Designing a minibinder against Hda

The binder covers a stretch of the DnaA regulatory inactivator Hda made of helices, loops and a short strand, where aromatic and aliphatic side chains lie among polar and charged ones. All structures and binding effects described here come from computation, and none has been measured.

Target sequence: MHQIPLPVSISEYMTFETFYSSSNKVVIDSIKDDKNKLLWIAGLKGSGKTHILQATLNYMDDGINRLLYLPMRESKDFTPDILDNLDQFDLVAIDDIENVIGDFSWEEQLLILYEELIHTKSRILISSSDTPQGLSFKLPDLASRFSLGLVDRLKPMNEEQMIEAISLHAKVRGFNLPQDVAKYLISRVPRDVSVLVDIIKLLDYESLSKQRKLTIPFIKTVLDIK

Starting binder, 93 residues: NEEEREAFKVSRLAQQLAVDPIASDEEIEEVLEELQKLLEKVKKEEEEDEDDDDDDDDDDDEERRRDRKFMKIQLNISIKLLKVKLKRRRERR

This is the structural model for those sequences.
Amino acid sequence: MHQIPLPVSISEYMTFETFYSSSNKVVIDSIKDDKNKLLWIAGLKGSGKTHILQATLNYMDDGINRLLYLPMRESKDFTPDILDNLDQFDLVAIDDIENVIGDFSWEEQLLILYEELIHTKSRILISSSDTPQGLSFKLPDLASRFSLGLVDRLKPMNEEQMIEAISLHAKVRGFNLPQDVAKYLISRVPRDVSVLVDIIKLLDYESLSKQRKLTIPFIKTVLDIK
Amino acid sequence: NEEEREAFKVSRLAQQLAVDPIASDEEIEEVLEELQKLLEKVKKEEEEDEDDDDDDDDDDDEERRRDRKFMKIQLNISIKLLKVKLKRRRERR
Repeated sequence: MHQIPLPVSISEYMTFETFYSSSNKVVIDSIKDDKNKLLWIAGLKGSGKTHILQATLNYMDDGINRLLYLPMRESKDFTPDILDNLDQFDLVAIDDIENVIGDFSWEEQLLILYEELIHTKSRILISSSDTPQGLSFKLPDLASRFSLGLVDRLKPMNEEQMIEAISLHAKVRGFNLPQDVAKYLISRVPRDVSVLVDIIKLLDYESLSKQRKLTIPFIKTVLDIK
Repeated sequence: NEEEREAFKVSRLAQQLAVDPIASDEEIEEVLEELQKLLEKVKKEEEEDEDDDDDDDDDDDEERRRDRKFMKIQLNISIKLLKVKLKRRRERR
């Protein structure tokens, strides 16, 4: 009967609503179709791969589903045995799998994982920089198996779509981001959805604590931009 | 069960903190401590059941063992994720 302790800074606003763009609706629809047991999402850096994986986990989080997220960008600090015995999960989300592709020990364990999960009710959701065919696998059998699933691409957002996305994030957090401020942010910071979302979180906190409106001069002081 | 639900909630929080670049070290350490407490509780309950010679109930015993296995995997992975994040932050200092 315990509640989770409150000292939490979480990515609670990583949802399909805050990610949604019309150009990526097909990817979201593919995720929501639970008949897709293996889904590979290819996308360039900054296209929202981690966001859409986290949004999926939040969407499926009903207190009953057994969900696991594995960030392979941290693979240097793991051994492949982290992939052992995952057949009891309802979804295993593997983010940035290219970080372990080309490593024989990791690929061998991924093949074992695939064989364990494909015959169960488990879903496997993978994000990658490229399609399975575009990566340099050491094990051709693994590349072949991953290509059997549904392969979707995240389309990069143009400036207008980025403005829409960060304005929606601000709105979900309870504030209105003026369009001139949104355009300013897009022009001055990396074109990466996760970076922009983090900046929105920071600006929300700073605006509230200092009781300042979100103006371009204020944002320059918060972000130390000249 | 309630124990599994608590372990899942804390584990999901840990997985979200692992990708949050502005999570404080204090937040990470508090969740890490909670994960470690839960893992020790699950291990202690597992040891108590192993000492029980009553193996006659198949369905309930098997489900309880699967639930513990799931909780241990989830907790161990979540603990490792947070330890790695703290290690990386210390190296950047």

The binder has three helices and meets Hda mainly through the first, the loop after it, and the third. Each mutant is made from the current lead, initially the starting design, and compared with it. Residues belong to the binder unless assigned to the target.

With Arg66→Ile and Lys80→Tyr, both in helix 3, predicted engagement of the target wanes sharply. Arg66 rests against target Gln88, which isoleucine only grazes. Tyr80 keeps the lysine's contact with target Phe78 and adds target Asp77, but brings no positive charge to that acidic neighbor. Either substitution could be responsible, and neither is kept.

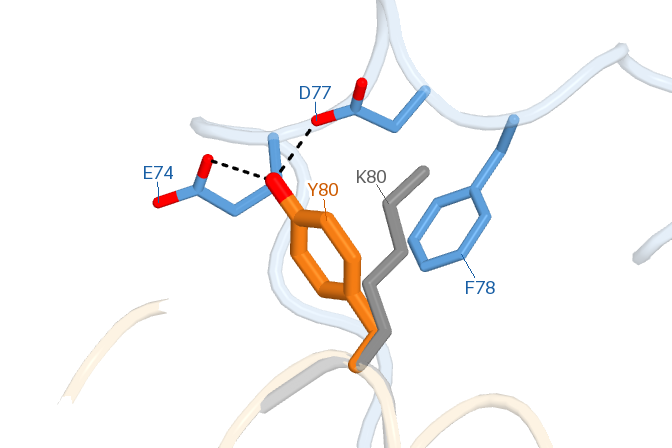
Lys80→Tyr near target Glu74, Asp77 and Phe78, with the old binder laid onto the new pose; old side chains are gray, new ones orange and target residues blue. The close-ups each come from a single predicted structure, whose polar contacts are dashed; the text goes by what most predictions agree on, which may be fewer bonds.

For Phe70→Gln in helix 3, the computed verdict is an equivalent binder. The ring lies against target Arg66 and Phe89, whereas glutamine leaves Phe89 and hydrogen-bonds to target Arg66 and the backbone of target Gln88. Polar bonds apparently make up for lost aromatic packing. The lead keeps Phe70.

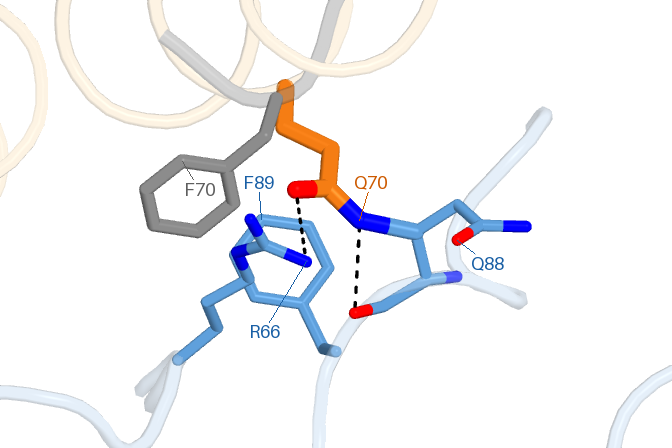
Phe70→Gln with target Arg66, Gln88 and Phe89.

Pro21→Ser, in the loop after helix 1, is a predicted improvement. Proline merely rests against target Asp198, while serine hydrogen-bonds to it, and a donor plausibly suits a carboxylate better than a nonpolar ring does. Gln15 also gains contact with target Leu68. This mutant becomes the current lead.

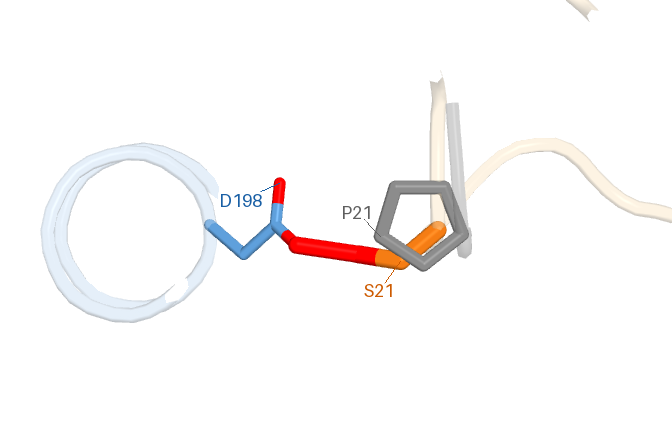
Pro21→Ser with target Asp198.

Against the current lead, Glu33→Ala keeps predicted affinity at baseline. Neither side chain at this helix 2 position touches the target consistently, which probably explains the indifference. The substitution is not adopted.

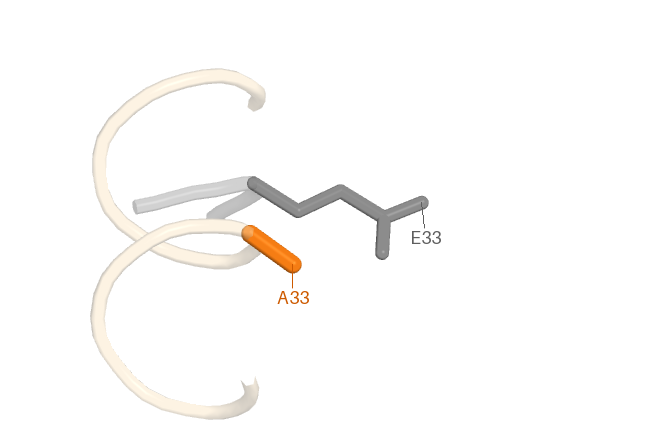
Glu33→Ala, with no target residue near enough to draw.

Modelled engagement falls steeply with Arg12→Gly and Ile77→Phe. In helix 1, Arg12 hydrogen-bonds to target Gln54 and Asn58 and lies along target Leu57; glycine loses all of this, and Gln16 loses its own bond to that asparagine. In helix 3, Phe77 keeps target Leu68 but trades target Ile82 for Leu70 and Phe78. The missing polar bonds are a likely cause, though the bulkier ring may contribute.

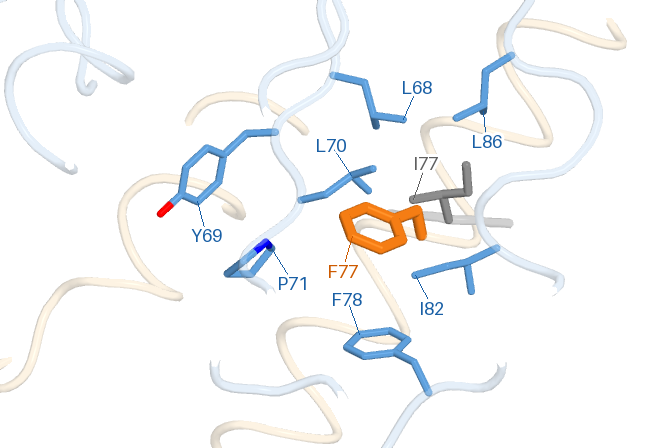
Ile77→Phe among target Leu68, Leu70, Phe78, Ile82 and their neighbors.

Asp20→Met with Glu34→Ser yields a computed verdict of impaired binder. Loop residue Asp20 forms a salt bridge with target Lys201, despite the nearby like charge of target Asp198. Methionine gives up the bridge, keeping target Ile10 and reaching target Tyr13. In helix 2, Ser34 retains little of the glutamate's contact with target Ile4. Hydrogen bonds from Gln15 and Gln16 also disappear, so the bridge is only one candidate explanation.

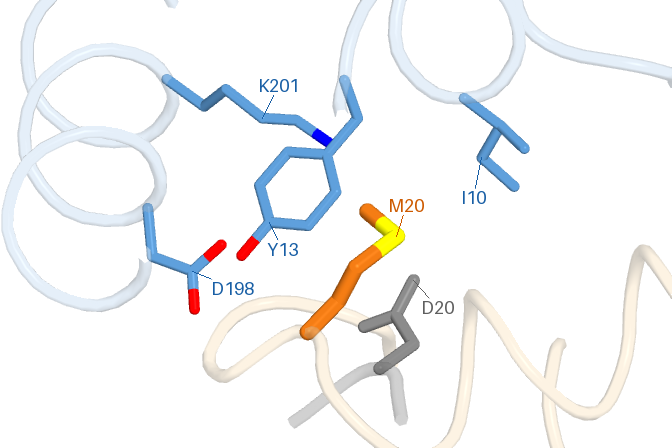
Asp20→Met with target Ile10, Tyr13, Asp198 and Lys201.

Arg12→Thr with Lys37→His is a predicted impairment. Threonine seems too short to replace the arginine's contacts with target Gln54, Leu57 and Asn58, and the Gln16 bond goes again. Position 37, in helix 2, stays clear of the target with either residue, so position 12 is the likelier cause.

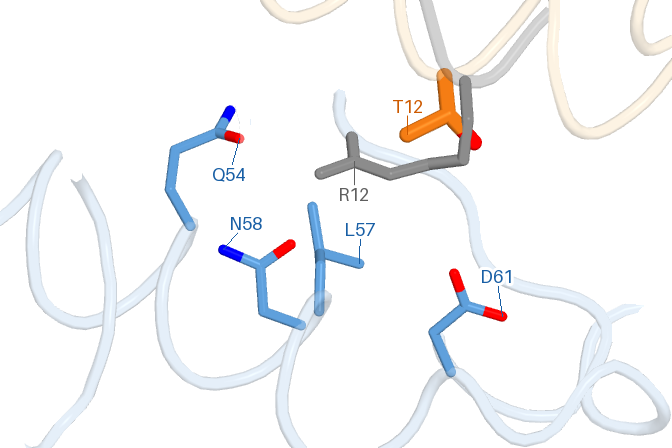
Arg12→Thr with target Gln54, Leu57, Asn58 and Asp61.

Relative to the current lead, Lys87→Arg with Arg88→Lys lowers predicted affinity. The salt bridges from this end of helix 3 survive, position 87 pairing with target Asp77 and position 88 with target Glu74 and Asp77. These local contacts do not explain the loss, although Gln15 does lose its hydrogen bond to the backbone of target Tyr69.

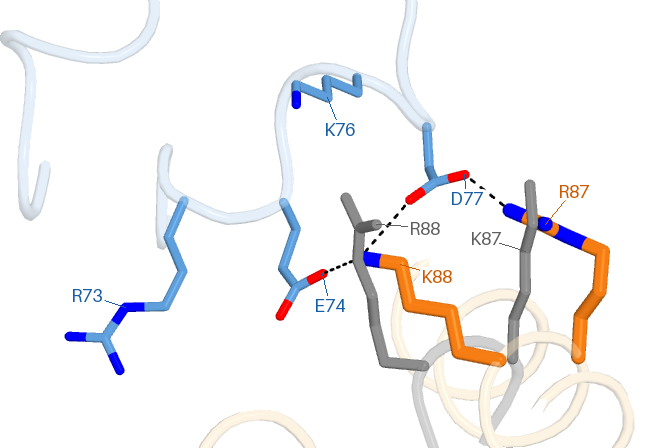
Lys87→Arg and Arg88→Lys near target Arg73, Glu74, Lys76 and Asp77.

With Val84→Ile, modelled engagement persists about unchanged. Both branched side chains sit in helix 3 against target Glu74, Asp77 and Phe78, so the extra carbon seems to fit without adding anything. Val84 stays.

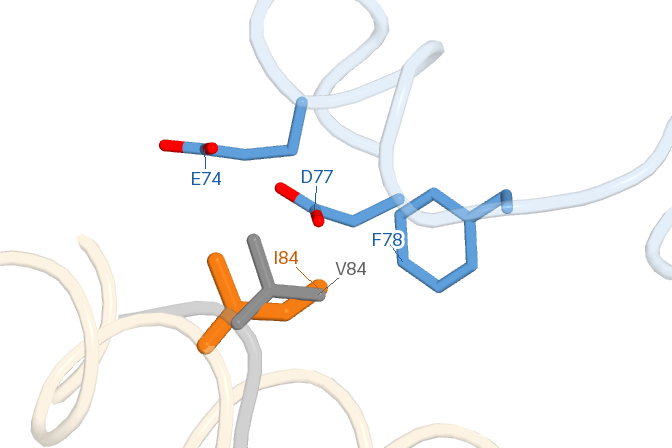
Val84→Ile with target Glu74, Asp77 and Phe78.

The computed verdict on Glu27→Gln with Ile77→Val is an impaired binder. Position 27, in helix 2, only brushes target Pro7 before and after. Valine keeps target Leu68 and Ile82 and adds Leu70, but may fill this hydrophobic patch less well. The Gln16 bond to target Asn58 and the Val19 contact with target Gln54 also lapse, leaving the cause uncertain.

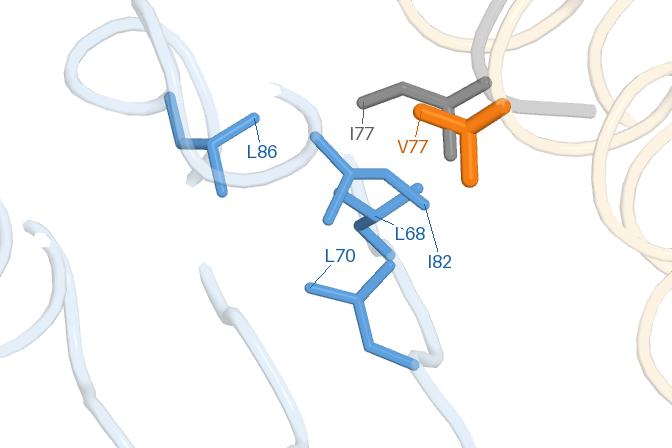
Ile77→Val with target Leu68, Leu70, Ile82 and Leu86.

Arg12→Gln with Gln15→Ile is predicted to be a large impairment. Gln12, though polar, reproduces none of the arginine's hydrogen bonds and only skims target Ser11 and Leu57. Gln15, a turn along helix 1, touches target Leu68 and Tyr69 and bonds to the latter's backbone. Isoleucine keeps the tyrosine contact, but its side chain cannot hydrogen-bond. Both losses probably count.

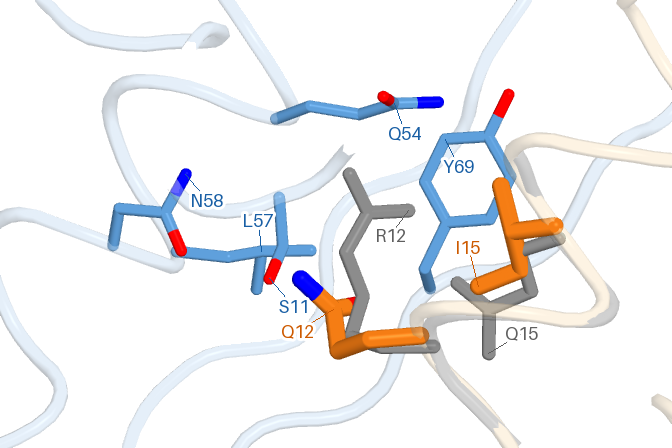
Arg12→Gln and Gln15→Ile near target Gln54, Leu57, Asn58 and Tyr69, with the old binder laid onto the new pose.

Compared with the current lead, Ile22→Lys lowers expected affinity. This loop isoleucine nestles against target Asp198 and Lys201. Lysine keeps only the aspartate contact, without forming a salt bridge, and may be repelled by the target's lysine.

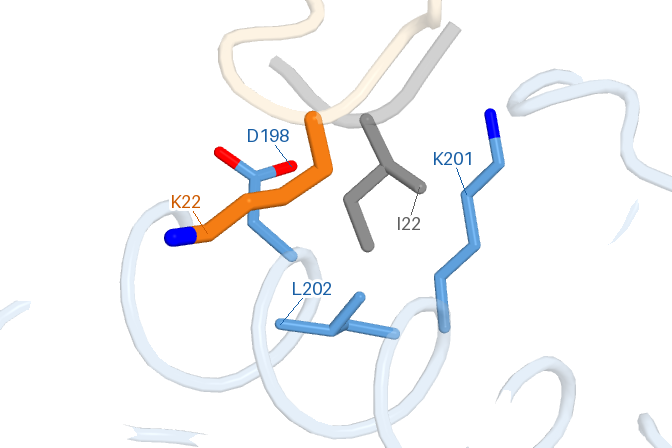
Ile22→Lys with target Asp198, Lys201 and Leu202.

Predicted engagement wanes markedly with Gln15→Val and Arg88→Asn. Valine, like isoleucine, touches target Tyr69 without bonding to its backbone. The short, neutral Asn88 forfeits the salt bridges to target Glu74 and Asp77. Polar anchors vanish from both binding helices, and their shares of the loss cannot be separated.

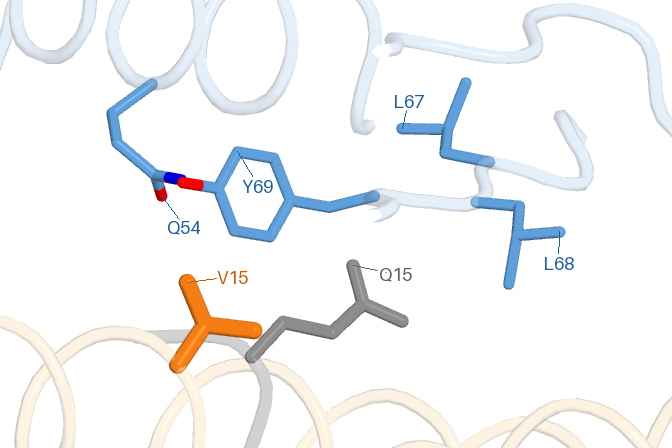
Gln15→Val with target Gln54, Leu67, Leu68 and Tyr69.

For Arg5→Gln with Val19→Arg, both in helix 1, the computed verdict is a severely impaired binder. Position 5 hardly reaches target Gly63 either way. Val19 tucks among target Met14, Thr50, Gln54 and Tyr69, whereas arginine loses the methionine and tyrosine, and hydrogen bonds from Gln15 and Gln16 break. A long, charged side chain probably fits this site poorly.

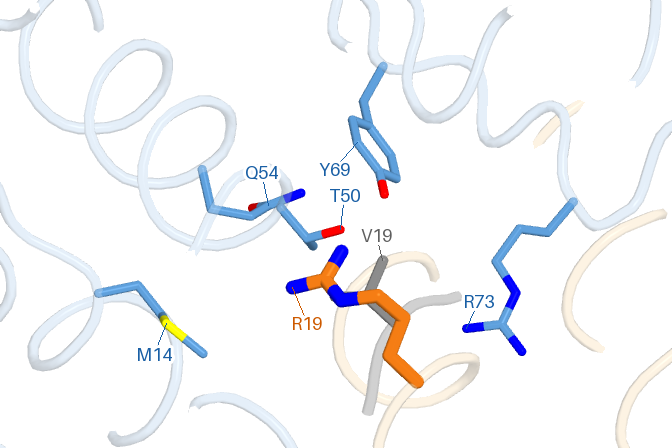
Val19→Arg with target Met14, Thr50, Gln54, Tyr69 and Arg73.

Lys37→Glu is a probable wash in the predictions. Neither charge makes lasting contact with the target, which supports blaming position 12 for the earlier Arg12→Thr, Lys37→His result. The lead keeps Lys37.

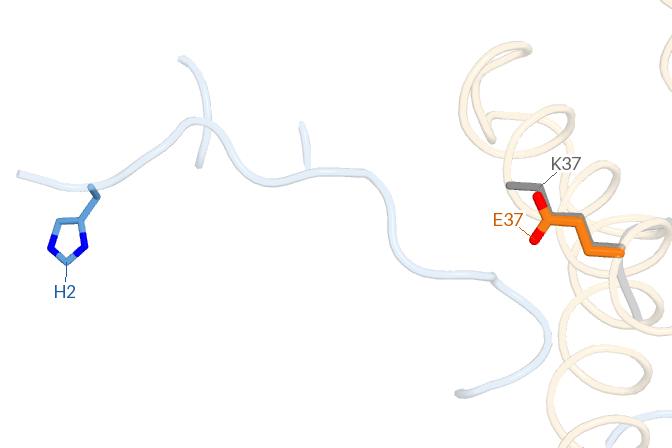
Lys37→Glu near target His2.

Against the current lead, Gln15→Leu with Lys80→His greatly lowers predicted affinity. Leucine touches target Tyr69 but lacks the backbone bond, and neighboring Gln16 and Val19 lose contacts too. His80, like the earlier tyrosine, meets target Asp77 and Phe78. The pattern fits a need for glutamine at 15, but equally allows that rings at 80 are unwelcome.

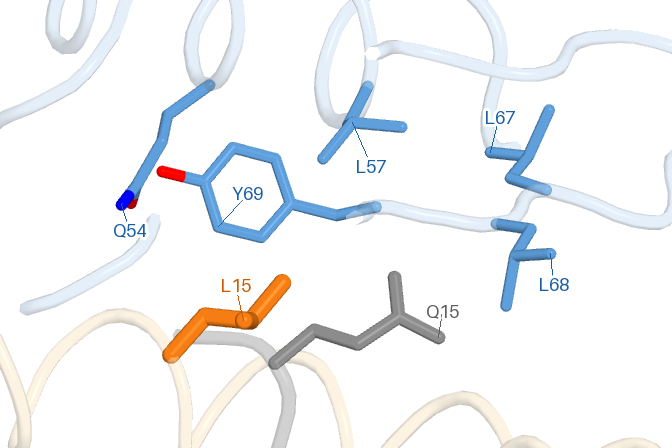
Gln15→Leu with target Gln54, Leu57, Leu67, Leu68 and Tyr69.

Modelled engagement holds steady with Arg5→Asn and Glu30→Tyr. Position 5 still only grazes target Gly63, and its apparent tolerance points to Val19→Arg as the trouble in the earlier pair. In helix 2, Tyr30 replaces a glancing touch on target Ile4 with packing against target Leu6, to no evident benefit. Neither is adopted.

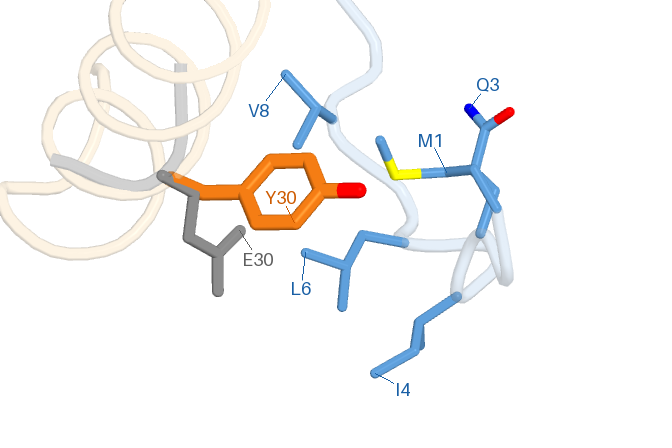
Glu30→Tyr near target Ile4, Leu6 and Val8.

For Phe8→Met with Gln74→Asn, the computed verdict is an improved binder. In helix 1, Phe8 lies against target Asp61 and Leu67, while methionine moves to target Gly63, Ile64 and Arg66, perhaps following that loop better than a rigid ring. In helix 3, the shorter Asn74 keeps contact with target Phe89. Gln15 gains a hydrogen bond to the backbone of target Leu67. Neither substitution can be credited alone, and both are carried forward.

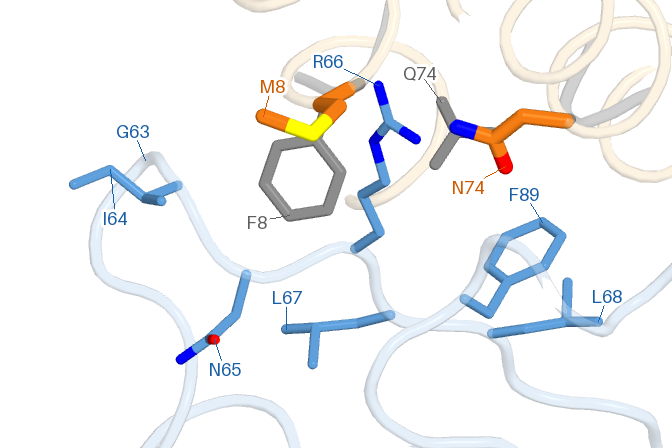
Phe8→Met and Gln74→Asn near target Gly63, Ile64, Arg66, Leu67 and Phe89.

The best design overall carries Phe8→Met, Pro21→Ser and Gln74→Asn. It is predicted to bind far better than the starting design, with a confidently modelled interface.

Final sequence: NEEEREAMKVSRLAQQLAVDSIASDEEIEEVLEELQKLLEKVKKEEEEDEDDDDDDDDDDDEERRRDRKFMKINLNISIKLLKVKLKRRRERR

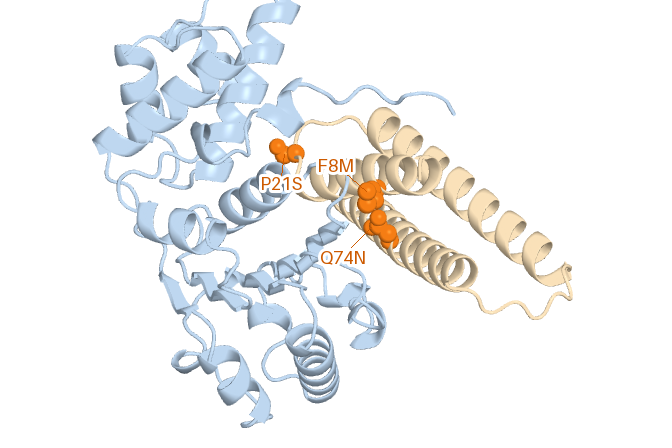
The final complex, with the target pale blue, the binder pale orange and side chains that differ from the start as orange spheres.

The predictions favor a helix 1 that combines polar reach with compact packing: Arg12 and Gln16 bonding around target Gln54 and Asn58, Gln15 bonding to the target's strand backbone, and a small hydrophobic Val19 against target Tyr69. In the loop, they favor a donor at 21 for target Asp198, with acidic Asp20 and nonpolar Ile22 facing target Lys201. In helix 3, the favored design places Ile77 and Leu81 on the hydrophobic patch around target Leu68 and Phe78, and Lys87 and Arg88 at the acidic patch of target Glu74 and Asp77. Met8 and Asn74 are favored as a pair.

The predictions argue against shortening Arg12, aliphatic residues at 15, positive charge at 19 or 22, resizing Ile77, rings at 80, and exchanging the residues at 87 and 88. Apart from Ile22→Lys, these warnings rest on paired substitutions and are correspondingly less certain. Positions 5, 30, 33, 37, 70 and 84 appear to tolerate some change without gaining from it.